Student: The target is a YdhG-like domain-containing protein: MASIQADTVEEYLAKLPENRKDSFLEVRQMIIDNLPDGYVESINWGMLSYEVPLQVYPDTYNGEPLMFCALAAQKRNLSLHMMSVYQDQEQRKLLLDAFEELGVKPNMGKSCLRFTNVAKIPMQTIGQLISDCSMDEFIESYEKSRSSDDSAC

The starting design is a 93-residue minibinder: GKEKMKELLKKVLEEFDSASEEEFEKLYKEFVKIFKESGLSLEEFKEIVKQLFGDDPKFEEILEDLFMFAASNSFSKEDFYQILKEVFELFNN

Structure prediction before any mutation:
């Protein structure tokens, strides 16, 4: 399967495979419904990216907007990238408990959650985790995580 | 872009077991530089992974973490080391 090549959200959505489109749009809407003020939706890294605009916070280690989460349609699955949540012990546990209640074994790595449709993920719990991290808190967390100049240069 | 990243990943894999801490730090800094300059999409990066390791989901999943760490706000030398250690161990099994 060829990668989705798109410069705008509208273009990306138009190119979604039919078998994934409904679930992708449902997850996208869940993100939008729960996304705290200030984050913007864009296309970056070949994905729908929910980011802190460079106008708000320009001093990032790689020169790109800070990415809070991202949603991608891939060859075999959808991917929800939410590294700050998956790497936090308490937030990760809440999510894993929600999967247990759902009766689904998650395919979750350090950086992403992989799934085939919305029935395979705990949408309400994910929405709550998204809503709990304001843009100001995310920026503050980023500033705390910067430990040395090696990561910036 | 894509060719520089492919060559860097080959170099890291070839040198991982023998590299000193200083040599590894240089590889990490080179990776960060090339990643910033390349503008790769996730799917473009996965194509490089397939060219290097074949269509193997285990490599794809581990190296997706590498990409996302680099694209995100919290990518350290230790993260680079741990992820590539997993790749190296899988490659030699």
């Amino acid at each position: 399967m060829a990668s989705i090549q798109a410069d705008t959200v509208e273009e990306y959505l138009a190119k979604l495979p039919e078998n994934r489109k409904d679930s992708f749009l449902e997850v996208r809407q869940m993100i939008i419904d729960n996304l705290p003020d200030g984050y913007v939706e864009s296309i970056n890294w070949g994905m729908l990216s929910y980011e802190v605009p460079l106008q708000v916070y320009p001093d990032t280690y790689n020169g790109e907007p800070l990415m809070f989460c991202a949603l991608a349609a891939q060859k075999r699955n959808l991917s929800l990238h939410m590294m700050s949540v998956y790497q936090d012990q308490e937030q990760r546990k809440l999510l894993l408990d929600a999967f247990e209640e759902l009766g689904v074994k998650p395919n979750m790595g350090k950086s992403c959650l992989r799934f085939t449709n919305v029935a395979k993920i705990p949408m309400q719990t994910i929405g709550q985790l998204i809503s709990d991290c304001s843009m100001d808190e995310f920026i503050e967390s980023y500033e705390k995580s910067r430990s040395s100049d090696d990561s910036a240069c | 872009g894509k060719e520089k990243m492919k060559e860097l990943l080959k170099k890291v894999l070839e040198e991982f077991d023998s590299a000193s801490e200083e040599e590894f730090e240089k590889l990490y800094k080179e990776f960060v530089k090339i990643f910033k300059e390349s503008g790769l999409s996730l799917e473009e990066f996965k194509e490089i992974v397939k060219q290097l390791f074949g269509d193997d989901p285990k490599f794809e999943e581990i190296l997706e973490d590498l990409f996302m760490f680099a694209a995100s706000n919290s990518f350290s030398k230790e993260d680079f080391y741990q992820i590539l250690k997993e790749v190296f161990e899988l490659f030699n099994n």

Where is the site?

Tutor: It spans target strands carrying M47, H81 and R114, loops carrying W45, N62 and K110, and helices nearby. All structures and outcomes here are computed, and none comes from an experiment.

Student: What do the binder replacements V32L, G39K, K46G and S76T do?

Tutor: They are predicted to improve binding, making this variant the current lead. Loop residue K39 reaches target N44 and W45 and forms a salt bridge with target E64. L32 rests more fully on target Y61, and T76 meets target D149, although G46 gives up a hydrogen bond to target Q74. No single replacement can take the credit.

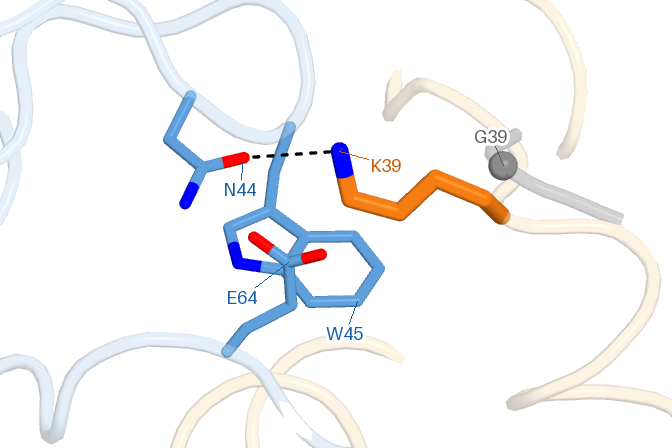
G39K beside target N44, W45 and E64, with the old side chain gray, the new orange and target residues blue. In every panel, a dashed line is a polar contact in that particular model; only those that persist from model to model count as bonds in the text.

Student: What about L42A with E61D?

Tutor: Predicted binding is reduced. In helix 3, alanine loses leucine's packing against target M1, M47 and Q74, and the backbone hydrogen bond to target W45. In helix 4, the shorter D61 keeps target R114 but misses target N107. Either loss could matter.

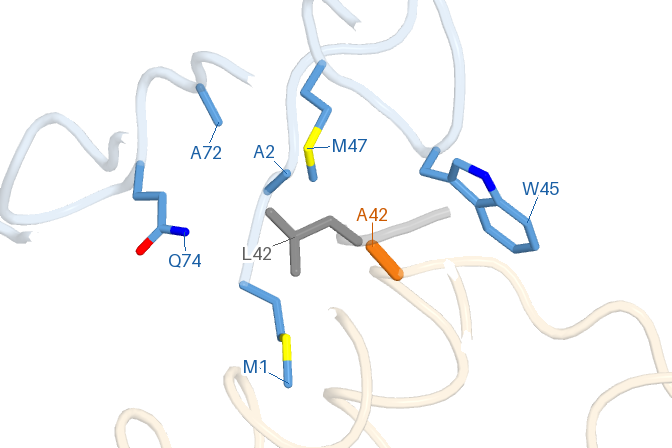
L42A with target M1, W45, M47 and Q74.

Student: And D56S?

Tutor: Predicted binding is essentially unchanged, so the current lead stays. Neither side chain at this loop position makes lasting contact with the target.

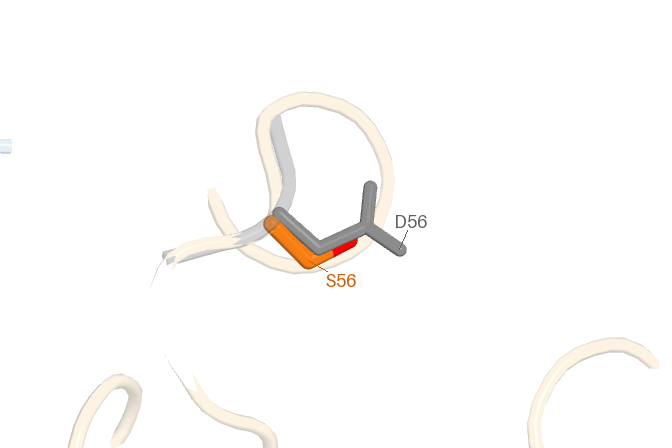
D56S, with no target residue close enough to draw.

Student: How does D65N fare?

Tutor: It is predicted to bind much worse. This helix 4 asparagine keeps a hydrogen bond to target S111, but loses that residue's backbone and target K110. With K110 and R114 making this target patch positive, the missing negative charge probably matters.

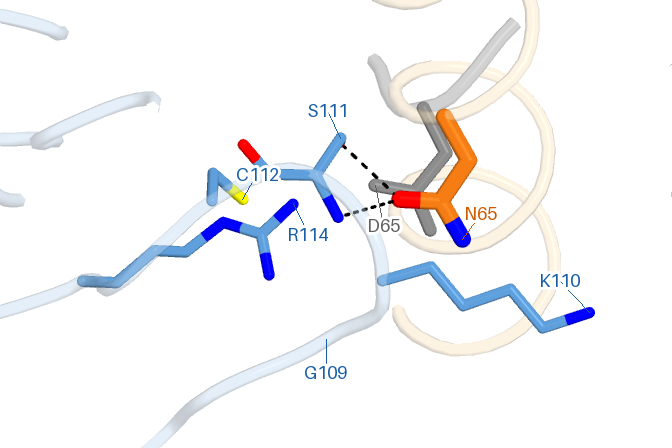
D65N with target K110, S111 and R114.

Student: What happens with E43G and E60D?

Tutor: Predicted binding is improved, and both are carried forward. G43 largely lets go of target S3, while D60 keeps the salt bridge to target R76 and adds a hydrogen bond to target M1's backbone. Binder F45 and V49 also settle against M1, so the pair may accommodate the target's N-terminus better.

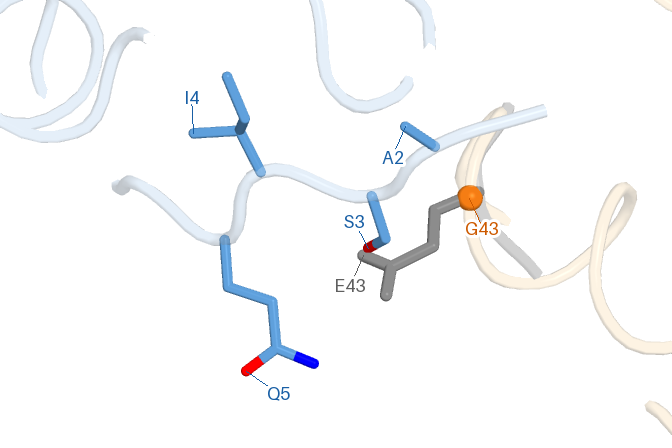
E43G near target A2 and S3.

Student: K36Q with A70H?

Tutor: Predicted binding stays about level, and neither is kept. Q36 in helix 2 adds a hydrogen bond to target N62's backbone, and H70 in helix 4 reaches target W45 and Y61. Binder F35 loses W45, however, perhaps offsetting those gains.

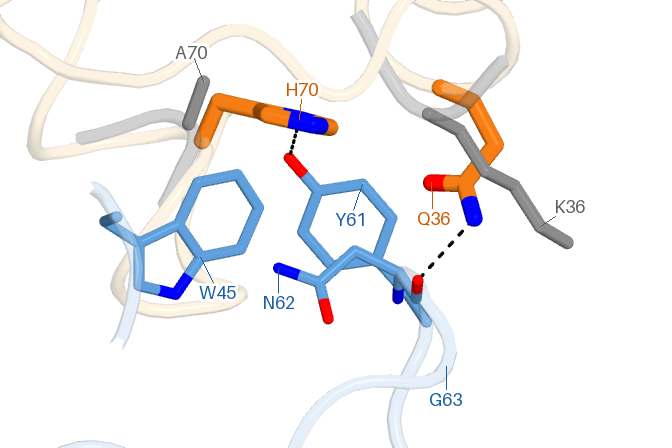
K36Q and A70H with target W45, Y61 and N62.

Student: What does F88Y do?

Tutor: It leaves predicted binding much the same and is set aside. Neither ring at this helix 5 position engages the target.

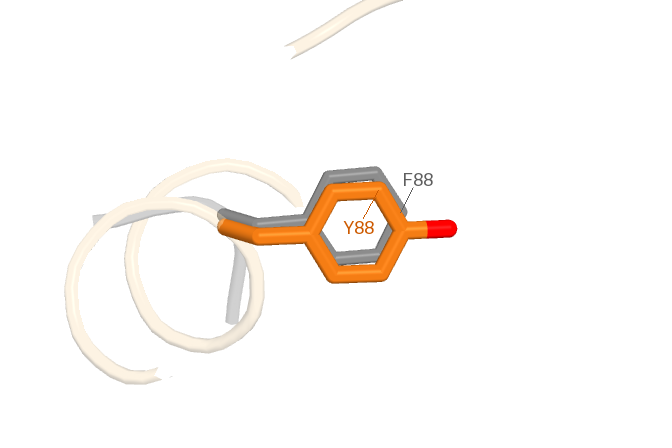
F88Y, with no target residue within drawing range.

Student: And F45E with E61D?

Tutor: They are predicted to impair binding severely. Glutamate in helix 3 abandons phenylalanine's hydrophobic contact with target M1, and binder V49 loses it too. D61 again misses target N107, and binder D55 loses its salt bridges to target K75 and R76. The replacements' separate effects are unknown.

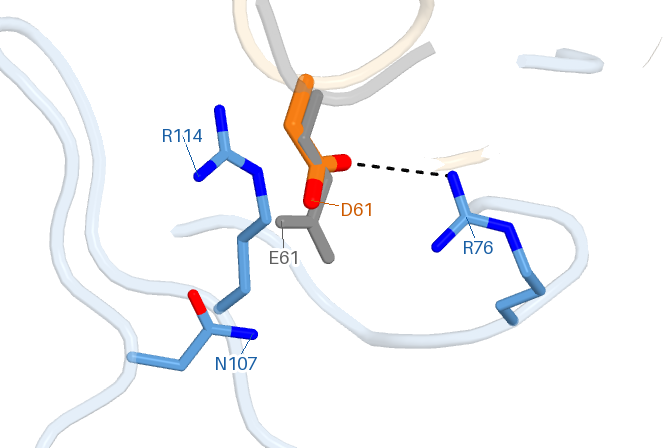
E61D with target R76, N107 and R114.

Student: How about K39S and L42F?

Tutor: This variant is predicted to bind far worse. Serine loses the salt bridge to target E64. F42 actually touches more, adding target M47 and Q74, so the lost charge pair is a plausible cause, though the ring's bulk could also be unfavorable.

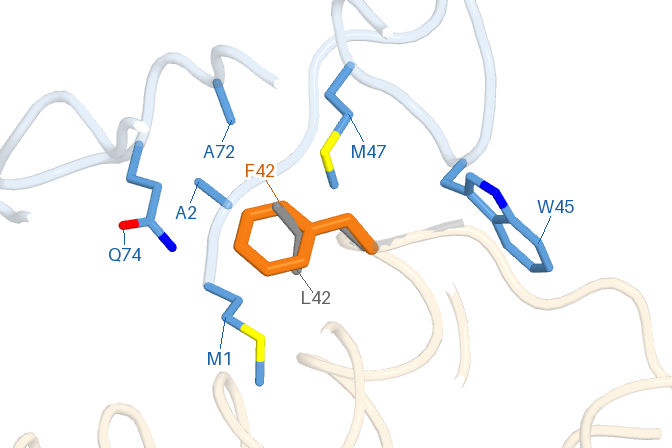
L42F with target M1, W45, M47 and Q74.

Student: M68L with F69L?

Tutor: Predicted binding is improved, giving a new current lead. In helix 4, L68 keeps target M47 and H81 and trades target M67 for C112. L69 keeps target K110 and shifts from target M83 and S111 to Y86. Binder S72 now hydrogen-bonds to target H81. The two leucines may seat this helix more snugly.

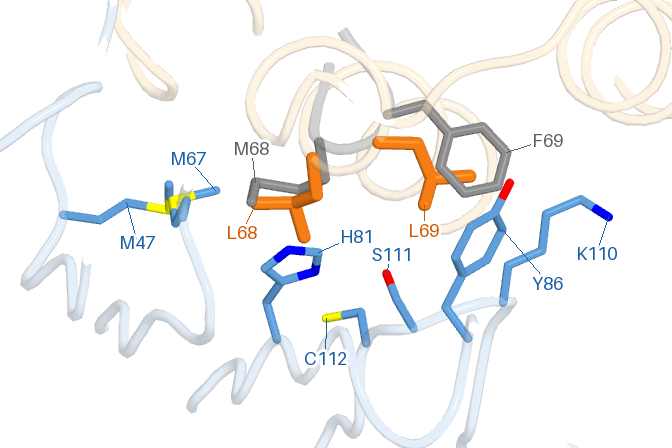
M68L and F69L with target M47, H81, Y86, K110 and C112.

Student: What about F67H, L68V, S72N and I83A?

Tutor: Predicted binding is greatly reduced. The more polar H67 only grazes target W45, V68 falls short of target C112, and N72 loses the hydrogen bond to target H81. In helix 5, A83 leaves target K110. The damage may be shared among them.

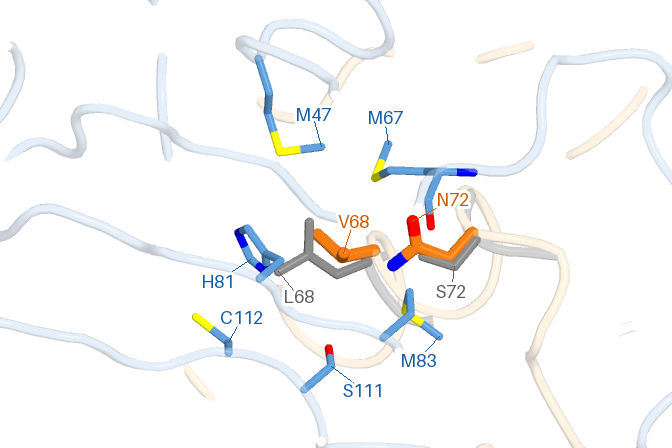
L68V and S72N with target M47, M67, H81, M83 and C112.

Student: And L40M, G46W, V49A and F67L?

Tutor: Together they are predicted to impair binding heavily. W46 gains target M1 and Q74, but A49 loses M1, and L67 no longer meets target W45. Loop residue M40, like leucine, only brushes W45. The lost hydrophobic packing may outweigh the tryptophan's additions.

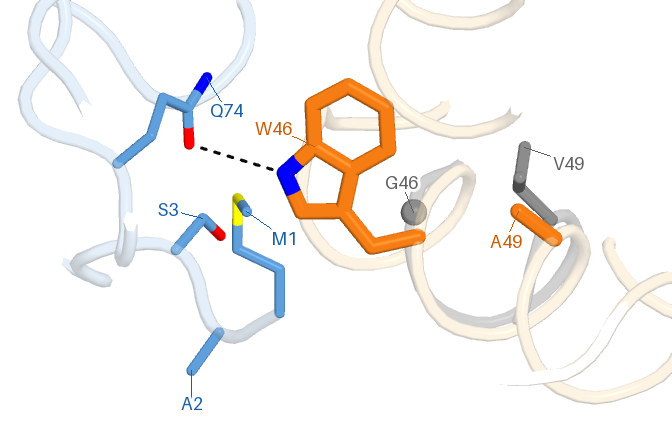
G46W and V49A with target M1 and Q74.

Student: How do F35V, E61K, L63M and D79Q fare?

Tutor: The variant is predicted to bind worse. K61 loses target N107 and puts a positive charge beside target R114. In helix 5, Q79 loses target Y86 and the salt bridge to target K110. V35 still meets target W45 and M63 stays peripheral, so the charge changes are the likelier causes.

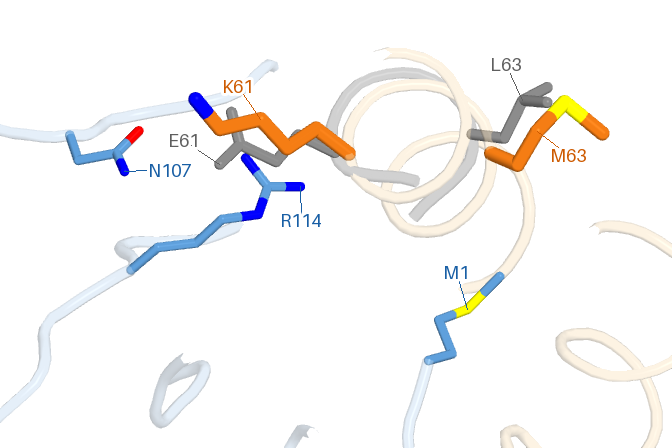
E61K and L63M with target M1, N107 and R114.

Student: L32I, K36E, K39R and L68V?

Tutor: Predicted binding is reduced. I32, E36 and R39 keep their respective target partners, Y61, N62 and E64. V68 again misses target C112, and binder S72 loses its hydrogen bond to target H81. Valine may be too short, though it never appears alone.

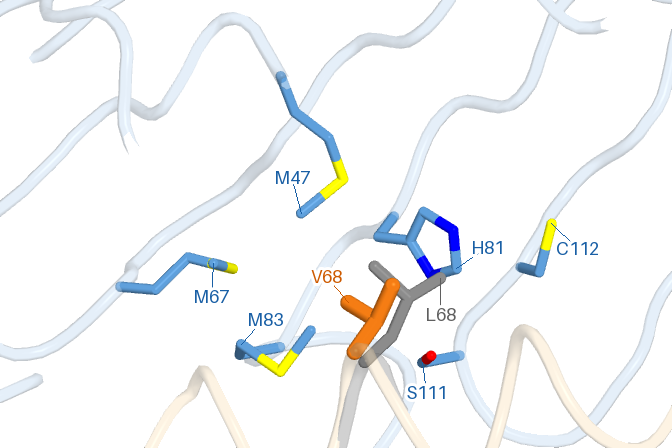
L68V with target M47, H81 and C112.

Student: What comes of L63F with E64S?

Tutor: They are predicted to impair binding sharply. Binder E64, in helix 4, hydrogen-bonds to target Q74 and S79 and pairs with target R114. Serine, short and neutral, loses all of that. F63 hardly meets target M1, just like leucine, so E64S is the likelier cause.

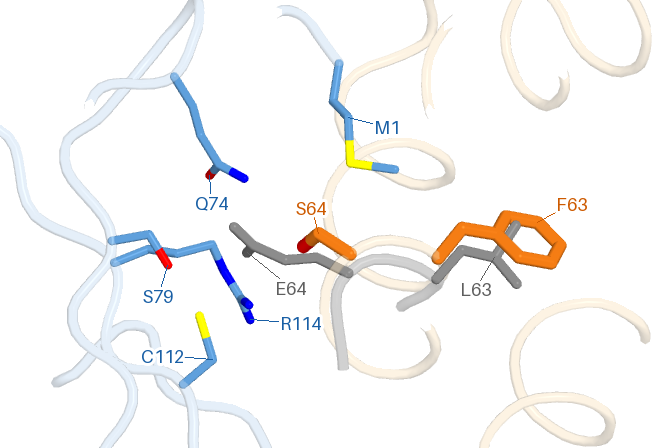
E64S and L63F with target M1, Q74, S79 and R114.

Student: And A71F?

Tutor: It is predicted to bind much worse. The ring in helix 4 keeps target W45 and adds target M67, but the backbone hydrogen bond to target N62 disappears. Binder L32, F35 and S72 also lose contacts, suggesting that the bulk pushes the surfaces out of register.

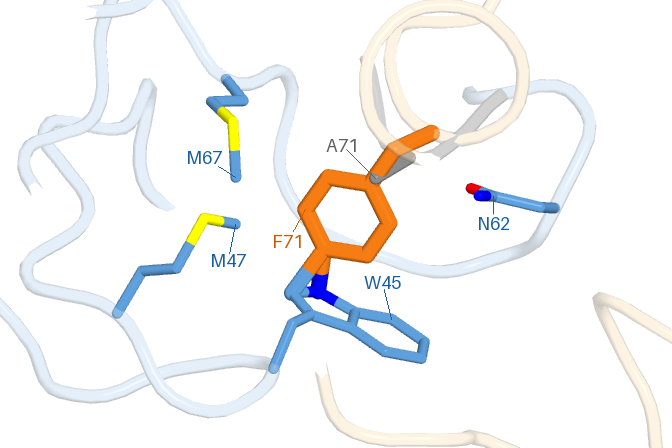
A71F with target W45, N62 and M67.

Student: What does F75L do?

Tutor: It is predicted to improve binding and becomes the current lead. This loop leucine only skims target C153, where phenylalanine had no lasting contact, so its own contacts explain little. The effect may be indirect, as binder L32, K36 and S74 gain target A152, Y61 and M83, respectively.

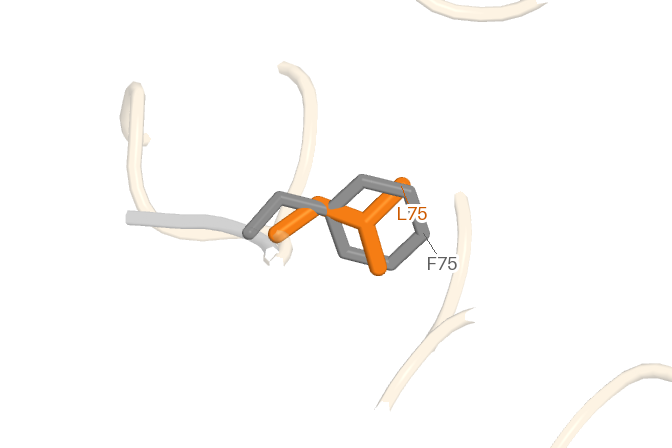
F75L, with no target residue near enough to show.

Student: Which design is best overall?

Tutor: That one, carrying V32L, G39K, E43G, K46G, E60D, M68L, F69L, F75L and S76T. It is predicted to bind far better than the start, with a confidently modelled interface.

Its sequence is: GKEKMKELLKKVLEEFDSASEEEFEKLYKEFLKIFKESKLSLGEFGEIVKQLFGDDPKFDEILEDLFLLAASNSLTKEDFYQILKEVFELFNN

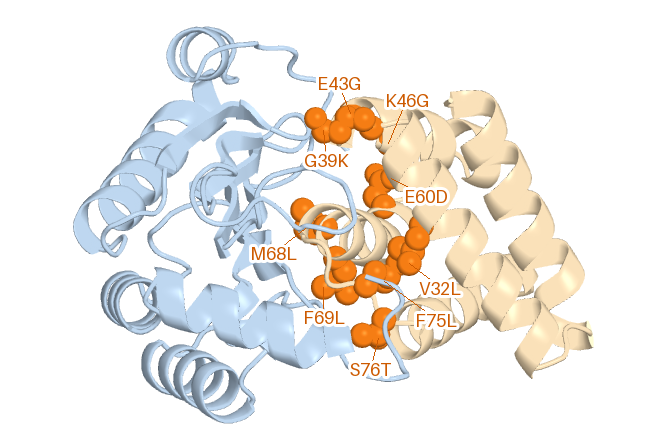
The final complex, with the target pale blue, the binder pale orange and side chains that differ from the start as orange spheres.

Student: So what does this target want from a binder?

Tutor: The predictions favor an acidic helix 4 facing the target's basic residues: D60 by R76, and E61, E64 and D65 around R114. Binder D79 pairs with target K110, and binder K39 with target E64.

They also favor hydrophobic binder side chains: leucines at 68 and 69 against target H81 and Y86, F67 on target W45, and L42, F45 and V49 around target M1. Binder position 71 suits alanine, 72 a serine that can bond to target H81, and 75 leucine over phenylalanine.

The clearest things to avoid are neutralizing binder D65 and putting a large ring at 71. With less certainty, since those replacements come in groups, the predictions also disfavor shortening binder K39, E61 or E64 and trimming the hydrophobic contacts.